# Fitting a nanobody around a target tyrosine

A helical tyrosine, with a proline and a leucine just before it, sits at the heart of this binding site. It belongs to molybdopterin-guanine dinucleotide biosynthesis protein A from unclassified Bacteroidota, and the binder is a 113-residue nanobody.

Target sequence: MKHLIVKIKSVTVPELYKISILFDDGKKQTIDLESILFGPLYGPLKDAKLFKQVQVDPEVTTVVWPNGADFDPATLYNWSKYESELKERASKWL

Starting nanobody: QVQLQESGGGLVQAGGSLRLSCAASGNTDIIFDMGWYRQAPGKEREFVAAIFRSGRTVYADSVKGRFTISRDNAKNTVYLQMNSLKPEDTAVYYCASNGGIYWGQGTQVTVSS

Co-folded model of the target and the binder:
Amino acid sequence: MKHLIVKIKSVTVPELYKISILFDDGKKQTIDLESILFGPLYGPLKDAKLFKQVQVDPEVTTVVWPNGADFDPATLYNWSKYESELKERASKWL
Amino acid sequence: QVQLQESGGGLVQAGGSLRLSCAASGNTDIIFDMGWYRQAPGKEREFVAAIFRSGRTVYADSVKGRFTISRDNAKNTVYLQMNSLKPEDTAVYYCASNGGIYWGQGTQVTVSS
């Protein structure tokens, strides 16, 4: 089974374009989203006022922004495994 | 590592309907959204619709009320139901994930008058 099921308990914004997440197993992680904030879905999150409004959606237990954007908790949990690939592919489209 | 495969394109008369499918395979845990973009000849690729893991959807204004995106998380598959098709909807439709980080090869949709 490759799919990881985790829940996000809390989120804060320590710096613009970074989120600090506490997962339900106690893991804490700071995630830098800046390189992937592009296009019509995630580009709006470059607005600092919108970015800072991230909350945990209690129904799906992941982070969500007011415009409806969200991320898969499993992807965030394993960010260090995926970050290089995501950044590299994102840079090819900019 | 991620592969996106579109299906369901074709030729349809104006006013008709088509349903597109996109199946994701490979390391799908990296995927956090899936959606559709389209490109007509001589134009830039434009956003059509997307669905987030939460089930929330976003649509381009030009397709609101006519197109519906849905997702089967168990199958890692998204669907685009396209109703009331217009000649202006003629394009290659691309499945994409993660806001455009992964792309399929595209499927042609042609709407004739």

That tyrosine is target Tyr42, which meets binder Phe32 and Asp33 from the CDR1 loop and Phe52 from CDR2. Numbering runs sequentially along each chain, without an antibody scheme. Every structure and every effect on binding here comes from computation, not experiment. Each mutant is made from the working design, the best so far, and compared with it.

## Contacts across the three binding loops

After the R56T+Y102G mutations, does predicted binding go down?

Result: Yes, it goes down sharply. In CDR2, binder Arg56 forms a salt bridge with target Asp57 and lies against Val64 and Gly68. In CDR3, binder Tyr102 hydrogen-bonds to target Glu85 and rests on Arg89. The smaller replacements only graze the target, and either loss could explain the drop.

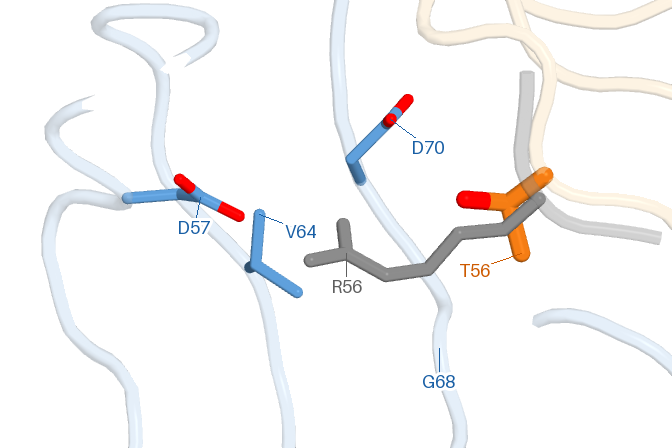
R56T near target Asp57, Val64 and Gly68, with the old side chain gray, the new one orange and target residues blue. The close-ups each come from a single predicted structure, whose polar contacts are dashed; a bond that most other predictions lack is treated as absent in the text.

What does D29F+I101E do to predicted binding?

Result: It weakens binding greatly, leaving no reliable model of the complex. Binder Asp29 normally hydrogen-bonds to target His3, while binder Ile101 in CDR3 nestles against target Phe38, Leu86 and Arg89. Burying a charge in that largely greasy patch is probably costly, though the lost aspartate may matter too.

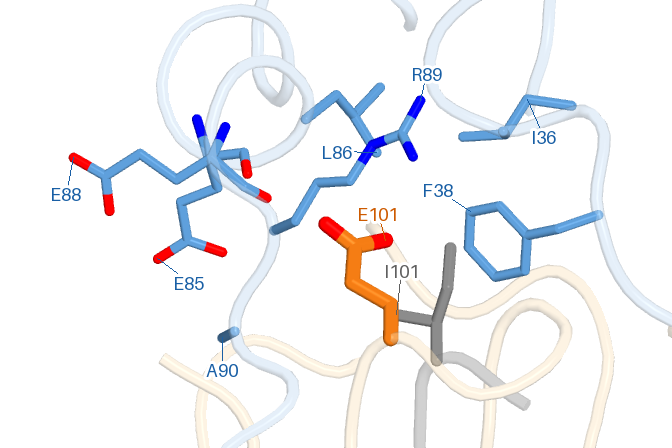
I101E among target Phe38, Leu86 and Arg89.

With D29W+S54W, would the binder be expected to hold the target more firmly?

Result: No, less firmly. Binder Trp29 keeps the backbone hydrogen bond to target Thr75 and reaches Tyr82, but gives up the bond to His3. In CDR2, Trp54 still touches target Val60 but lacks serine's bond to Asp70. Added bulk seems a poor exchange for these polar links.

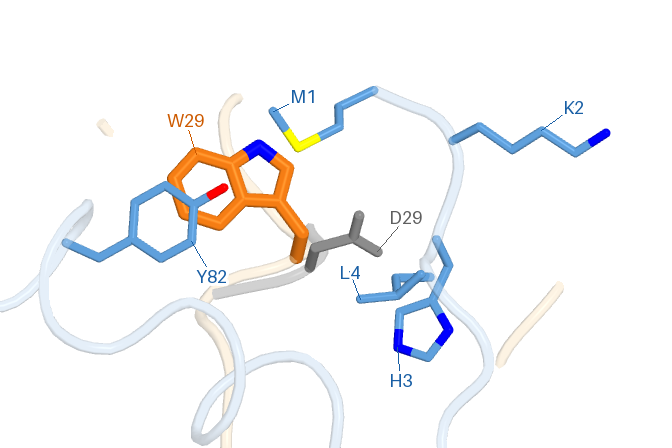
D29W beside target His3, Leu4 and Tyr82.

Is the I30V mutant predicted to bind worse than the working design?

Result: No, about the same. Valine is one carbon shorter, yet this CDR1 residue still reaches target Tyr82 and Leu86, which apparently suffices. The starting sequence remains the working design.

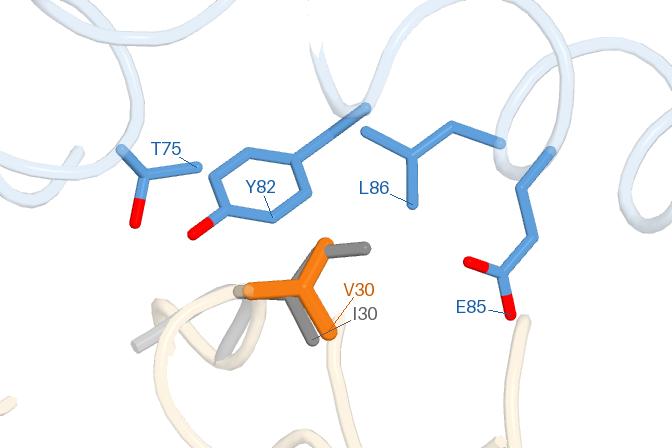
I30V beside target Tyr82 and Leu86.

After D33R+G99L, does modelled binding go down?

Result: Yes, steeply, and the binder cannot be placed with confidence. Binder Asp33 originally hydrogen-bonds to target Tyr42, and Gly99 in CDR3 just brushes target Phe38, Leu41 and Tyr42. Both mutations add bulk near the same tyrosine and one reverses a charge, so crowding or electrostatics could be responsible.

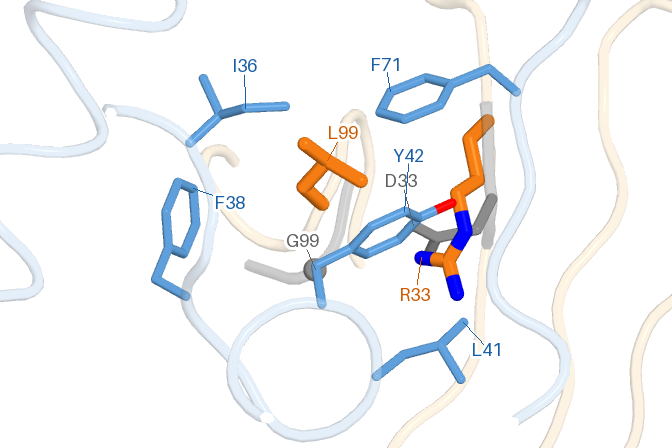
D33R+G99L around target Phe38, Leu41 and Tyr42.

## CDR1, CDR2 and their neighbours

What does R56L do to predicted binding?

Result: It weakens binding. Binder Leu56 cannot replace arginine's salt bridge to target Asp57, and it makes no lasting contact with Val64, Gly68 or anything else on the target. Since this mutation stands alone, arginine's contacts appear useful in this setting.

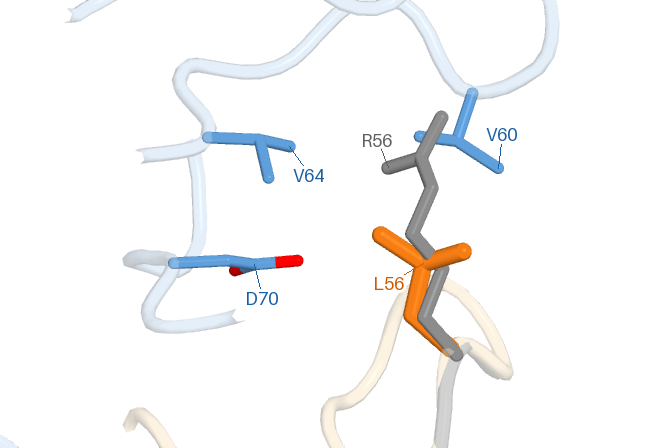
R56L near target Val60, Val64 and Asp70, with the old binder superimposed on the new pose.

Would I30T be expected to give a firmer hold?

Result: No, a looser one. Binder Thr30 stays against target Tyr82 but loses Leu86. Valine is about the same size and keeps both, so the likely problem is threonine's polar hydroxyl in a hydrophobic spot.

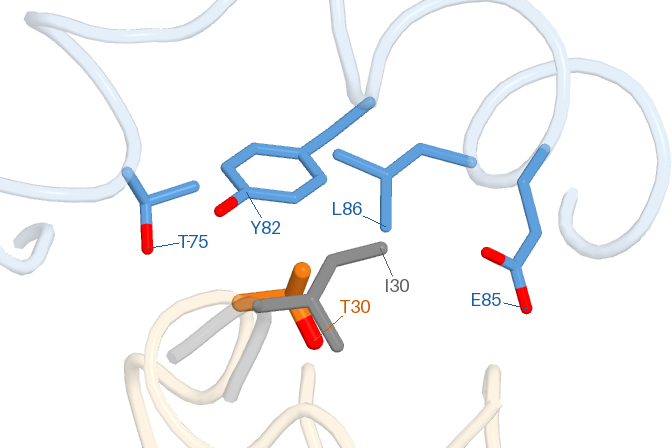
I30T beside target Tyr82 and Leu86.

Should we expect the F52I+Y102I mutant to bind worse than the working design?

Result: Yes, worse. Binder Ile52 retains target Tyr42 and Asp70 but misses Ala69, while binder Ile102 touches target Arg89 without bonding to Glu85. The hydrogen bonds from binder Asp29 to target His3 and from binder Asp33 to target Tyr42 also disappear. One or both aromatic rings may help seat the whole interface.

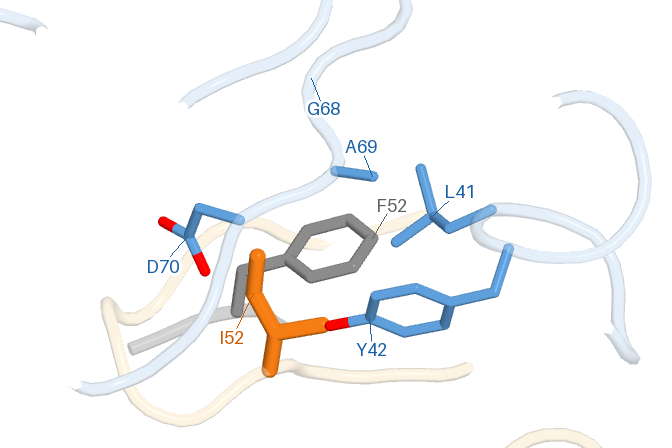
F52I near target Tyr42, Ala69 and Asp70.

## Around target Leu41 and Tyr42

After N27I+D33W, does predicted binding go down?

Result: Yes, it goes down. In CDR1, Ile27 gains fuller contact with target Tyr82, and Trp33 covers target Leu41 and Tyr42 without the old hydrogen bond. Meanwhile, binder Phe32, Tyr37 and Ala50 lose touch with target Ile36, Pro40 and Leu41, respectively. The large ring may displace its neighbours, although its effect is not isolated.

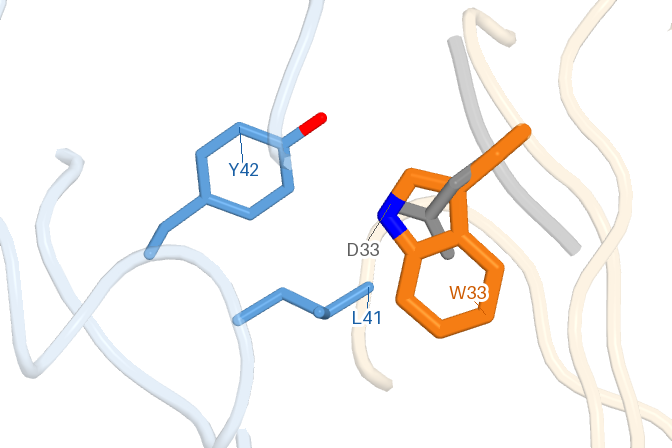
D33W against target Leu41 and Tyr42.

What does A50L do to modelled binding?

Result: It weakens binding. Leucine at this CDR2 position touches target Leu41, as alanine does, but binder Phe47 loses that same residue. Binder Phe52 and Phe32 also part from target Tyr42 and Ile36, respectively. Despite a new hydrogen bond from binder Arg56 to the target Gly68 backbone, the larger side chain seems to act as a wedge.

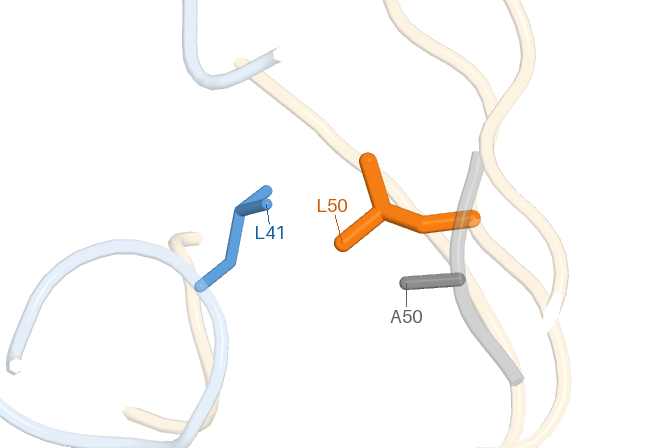
A50L against target Leu41.

With D29T+D33L, would the predicted grip be firmer?

Result: No, less firm. Binder Thr29 trades the bond to target His3 for one to Tyr82 and a contact with Met1. Binder Leu33 lies against target Leu41 and Tyr42, but its side chain cannot hydrogen-bond. Two carboxylates vanish together, and the new contacts apparently do not compensate.

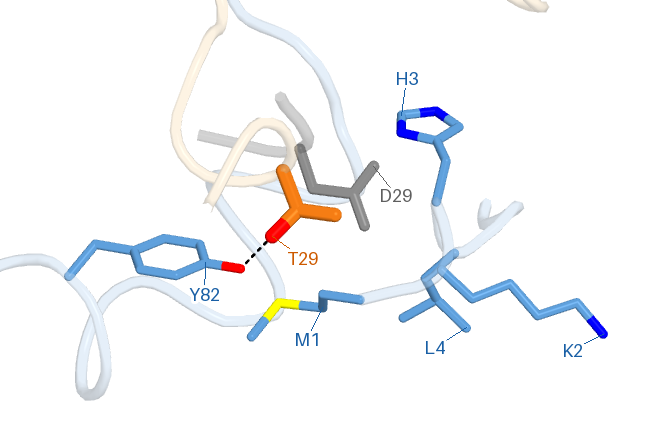
D29T near target Met1, His3 and Tyr82.

Is the G100V mutant expected to bind worse than the working design?

Result: No, about the same, and it is not carried forward. In CDR3, Val100 meets target Phe38, Gly39 and Trp93, where glycine makes little contact. Binder Ile101 shifts from target Phe38 to Ile36, so the gains and rearrangement may cancel.

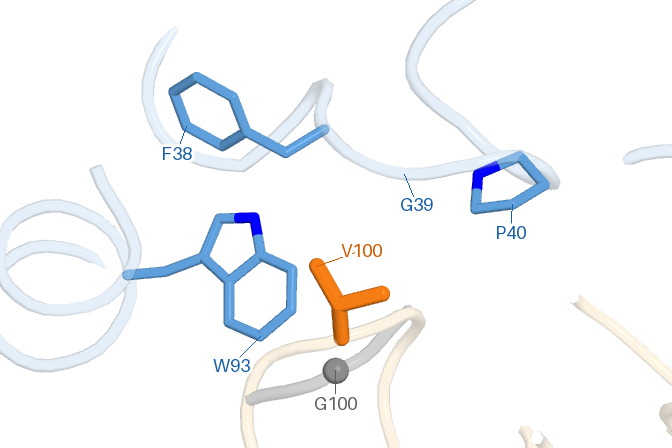
G100V beside target Phe38, Gly39 and Trp93.

After the D33K mutation, does predicted binding go down?

Result: Yes, a long way, with no dependable bound arrangement. Binder Lys33 puts a long, positive side chain where aspartate bonds to target Tyr42. This single mutation echoes the earlier mutant containing D33R and suggests that positive charge suits the position poorly.

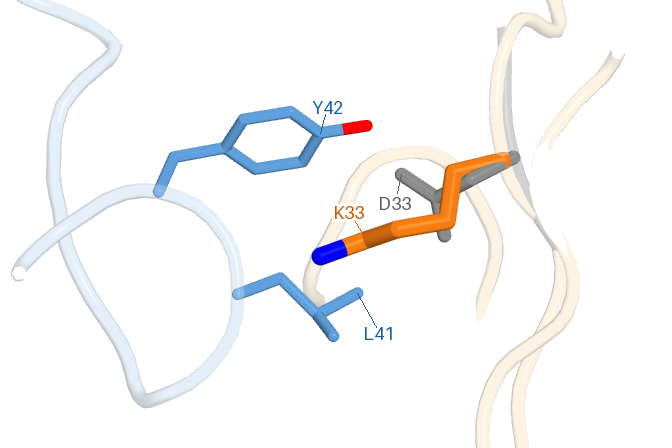
D33K near target Leu41 and Tyr42, with the mutant superimposed on the earlier design's pose.

## The target's Asp70 loop and nearby helices

What does R53Q+R56W do to predicted binding?

Result: It strengthens binding, and this mutant becomes the working design. In CDR2, Gln53 gives up arginine's salt bridge to target Asp72 and its contact with His3. It instead rests on target Phe71 and Asp72 and makes a backbone hydrogen bond to Asp70. Binder Trp56 loses the bridge to target Asp57 and lies along Asn67 and Gly68.

Further off, binder Asp29 gains a bond to the target Leu4 backbone and contact with Ala74. A closer overall fit may outweigh the lost salt bridges, but neither mutation can take sole credit.

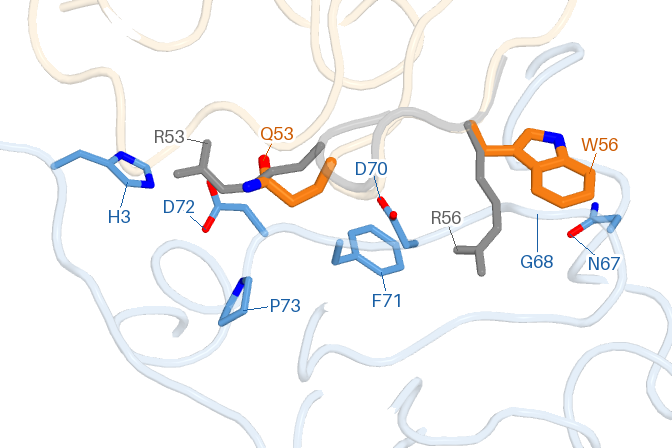
R53Q+R56W along target Asn67, Gly68, Asp70, Phe71 and Asp72.

With D29Y+F32L added, would the binder be expected to hold on more firmly?

Result: No, far less firmly, and no trustworthy pose emerges. In the working design, binder Asp29 bonds to target His3, Leu4 and Thr75, while binder Phe32 sits among target Ile36, Tyr42, Phe71, Asp72 and Thr75. The pair probably disrupts a polar network and an aromatic cluster at once.

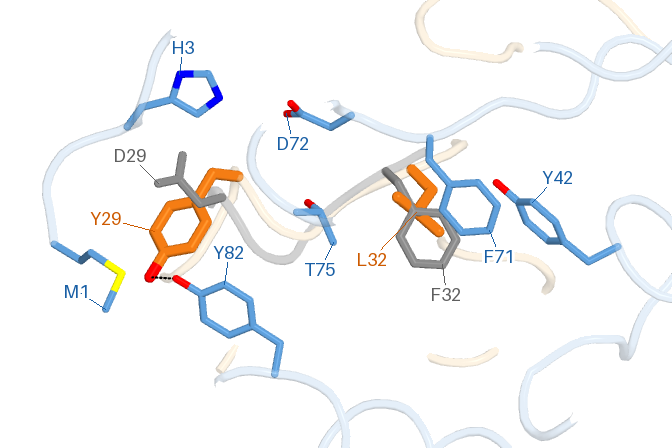
D29Y+F32L among target His3, Tyr42, Phe71 and Thr75.

Is the G100Y+Y102N mutant predicted to bind worse than the working design?

Result: Yes, much worse. Binder Tyr100 gains target Phe38, Ala90 and Trp93, but binder Asn102 loses the bond to target Glu85 and scarcely reaches Arg89. Binder Asp29 also loses its bonds to target His3 and Leu4. New CDR3 contacts seem unable to repay these losses.

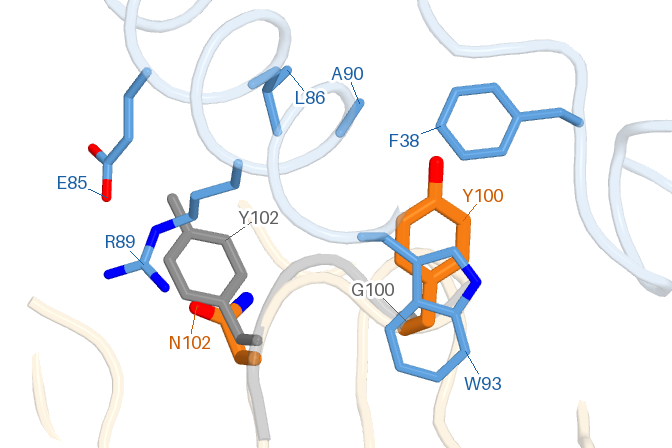
G100Y+Y102N near target Phe38, Glu85, Arg89 and Trp93.

After the W56S mutation, does computed binding go down?

Result: No, it stays level, and the working design keeps Trp56. Binder Ser56 only skims target Gly68, whereas tryptophan covers Asn67 and Gly68. The ring therefore seems dispensable, which points to Gln53 as the likelier source of the earlier gain.

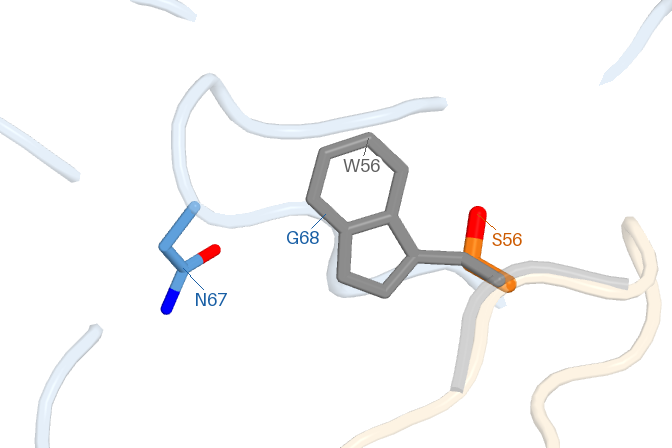
W56S beside target Asn67 and Gly68.

What does D33E do to predicted binding?

Result: It strengthens binding, and the mutation is kept. Binder Glu33 touches target Leu41 as well as Tyr42, though aspartate's hydrogen bond is gone. Leucine and tryptophan reach both residues too, in double mutants that fare worse. Extra reach with the negative charge preserved is a plausible advantage, but the contacts alone do not explain the preference.

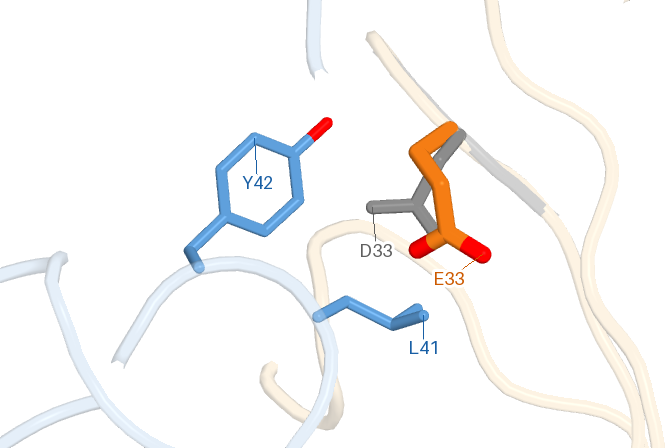
D33E against target Leu41 and Tyr42.

## The whole interface

The best design overall carries D33E+R53Q+R56W. It is predicted to bind far better than the starting nanobody, and its interface is modelled with confidence.

Final sequence: QVQLQESGGGLVQAGGSLRLSCAASGNTDIIFEMGWYRQAPGKEREFVAAIFQSGWTVYADSVKGRFTISRDNAKNTVYLQMNSLKPEDTAVYYCASNGGIYWGQGTQVTVSS

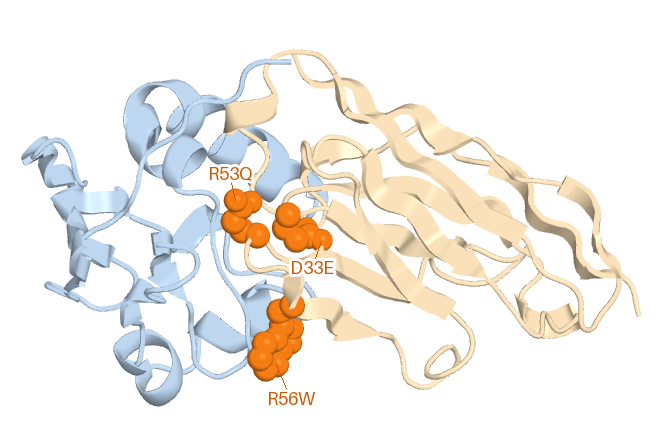
The final complex, with the target pale blue, the binder pale orange and the side chains of D33E+R53Q+R56W as orange spheres.

The predictions favor a binder that surrounds target Leu41 and Tyr42 with aromatic rings, here Phe32, Phe47 and Phe52, alongside a small residue at 50 and glutamate at 33. Along the target's Asp70 loop, they favor binder Gln53 and Ser54. With Gln53 present, either tryptophan or serine serves at 56.

Against the target helix bearing Leu86, the favored binder has isoleucine or valine at 30, hydrophobic Ile101, and Tyr102 to bond with target Glu85. Binder Asp29 supplies the polar links to target His3, Leu4 and Thr75. Support for binder positions 29, 32, 52, 54, 101 and 102 comes from contacts and paired mutations, and for 47 from contacts alone, so their individual weights are uncertain.

The predictions disfavor positive charge at binder position 33, a polar threonine at 30 and bulk at 50. More broadly, they discourage larger side chains that gain contact for themselves while costing their neighbours a good fit.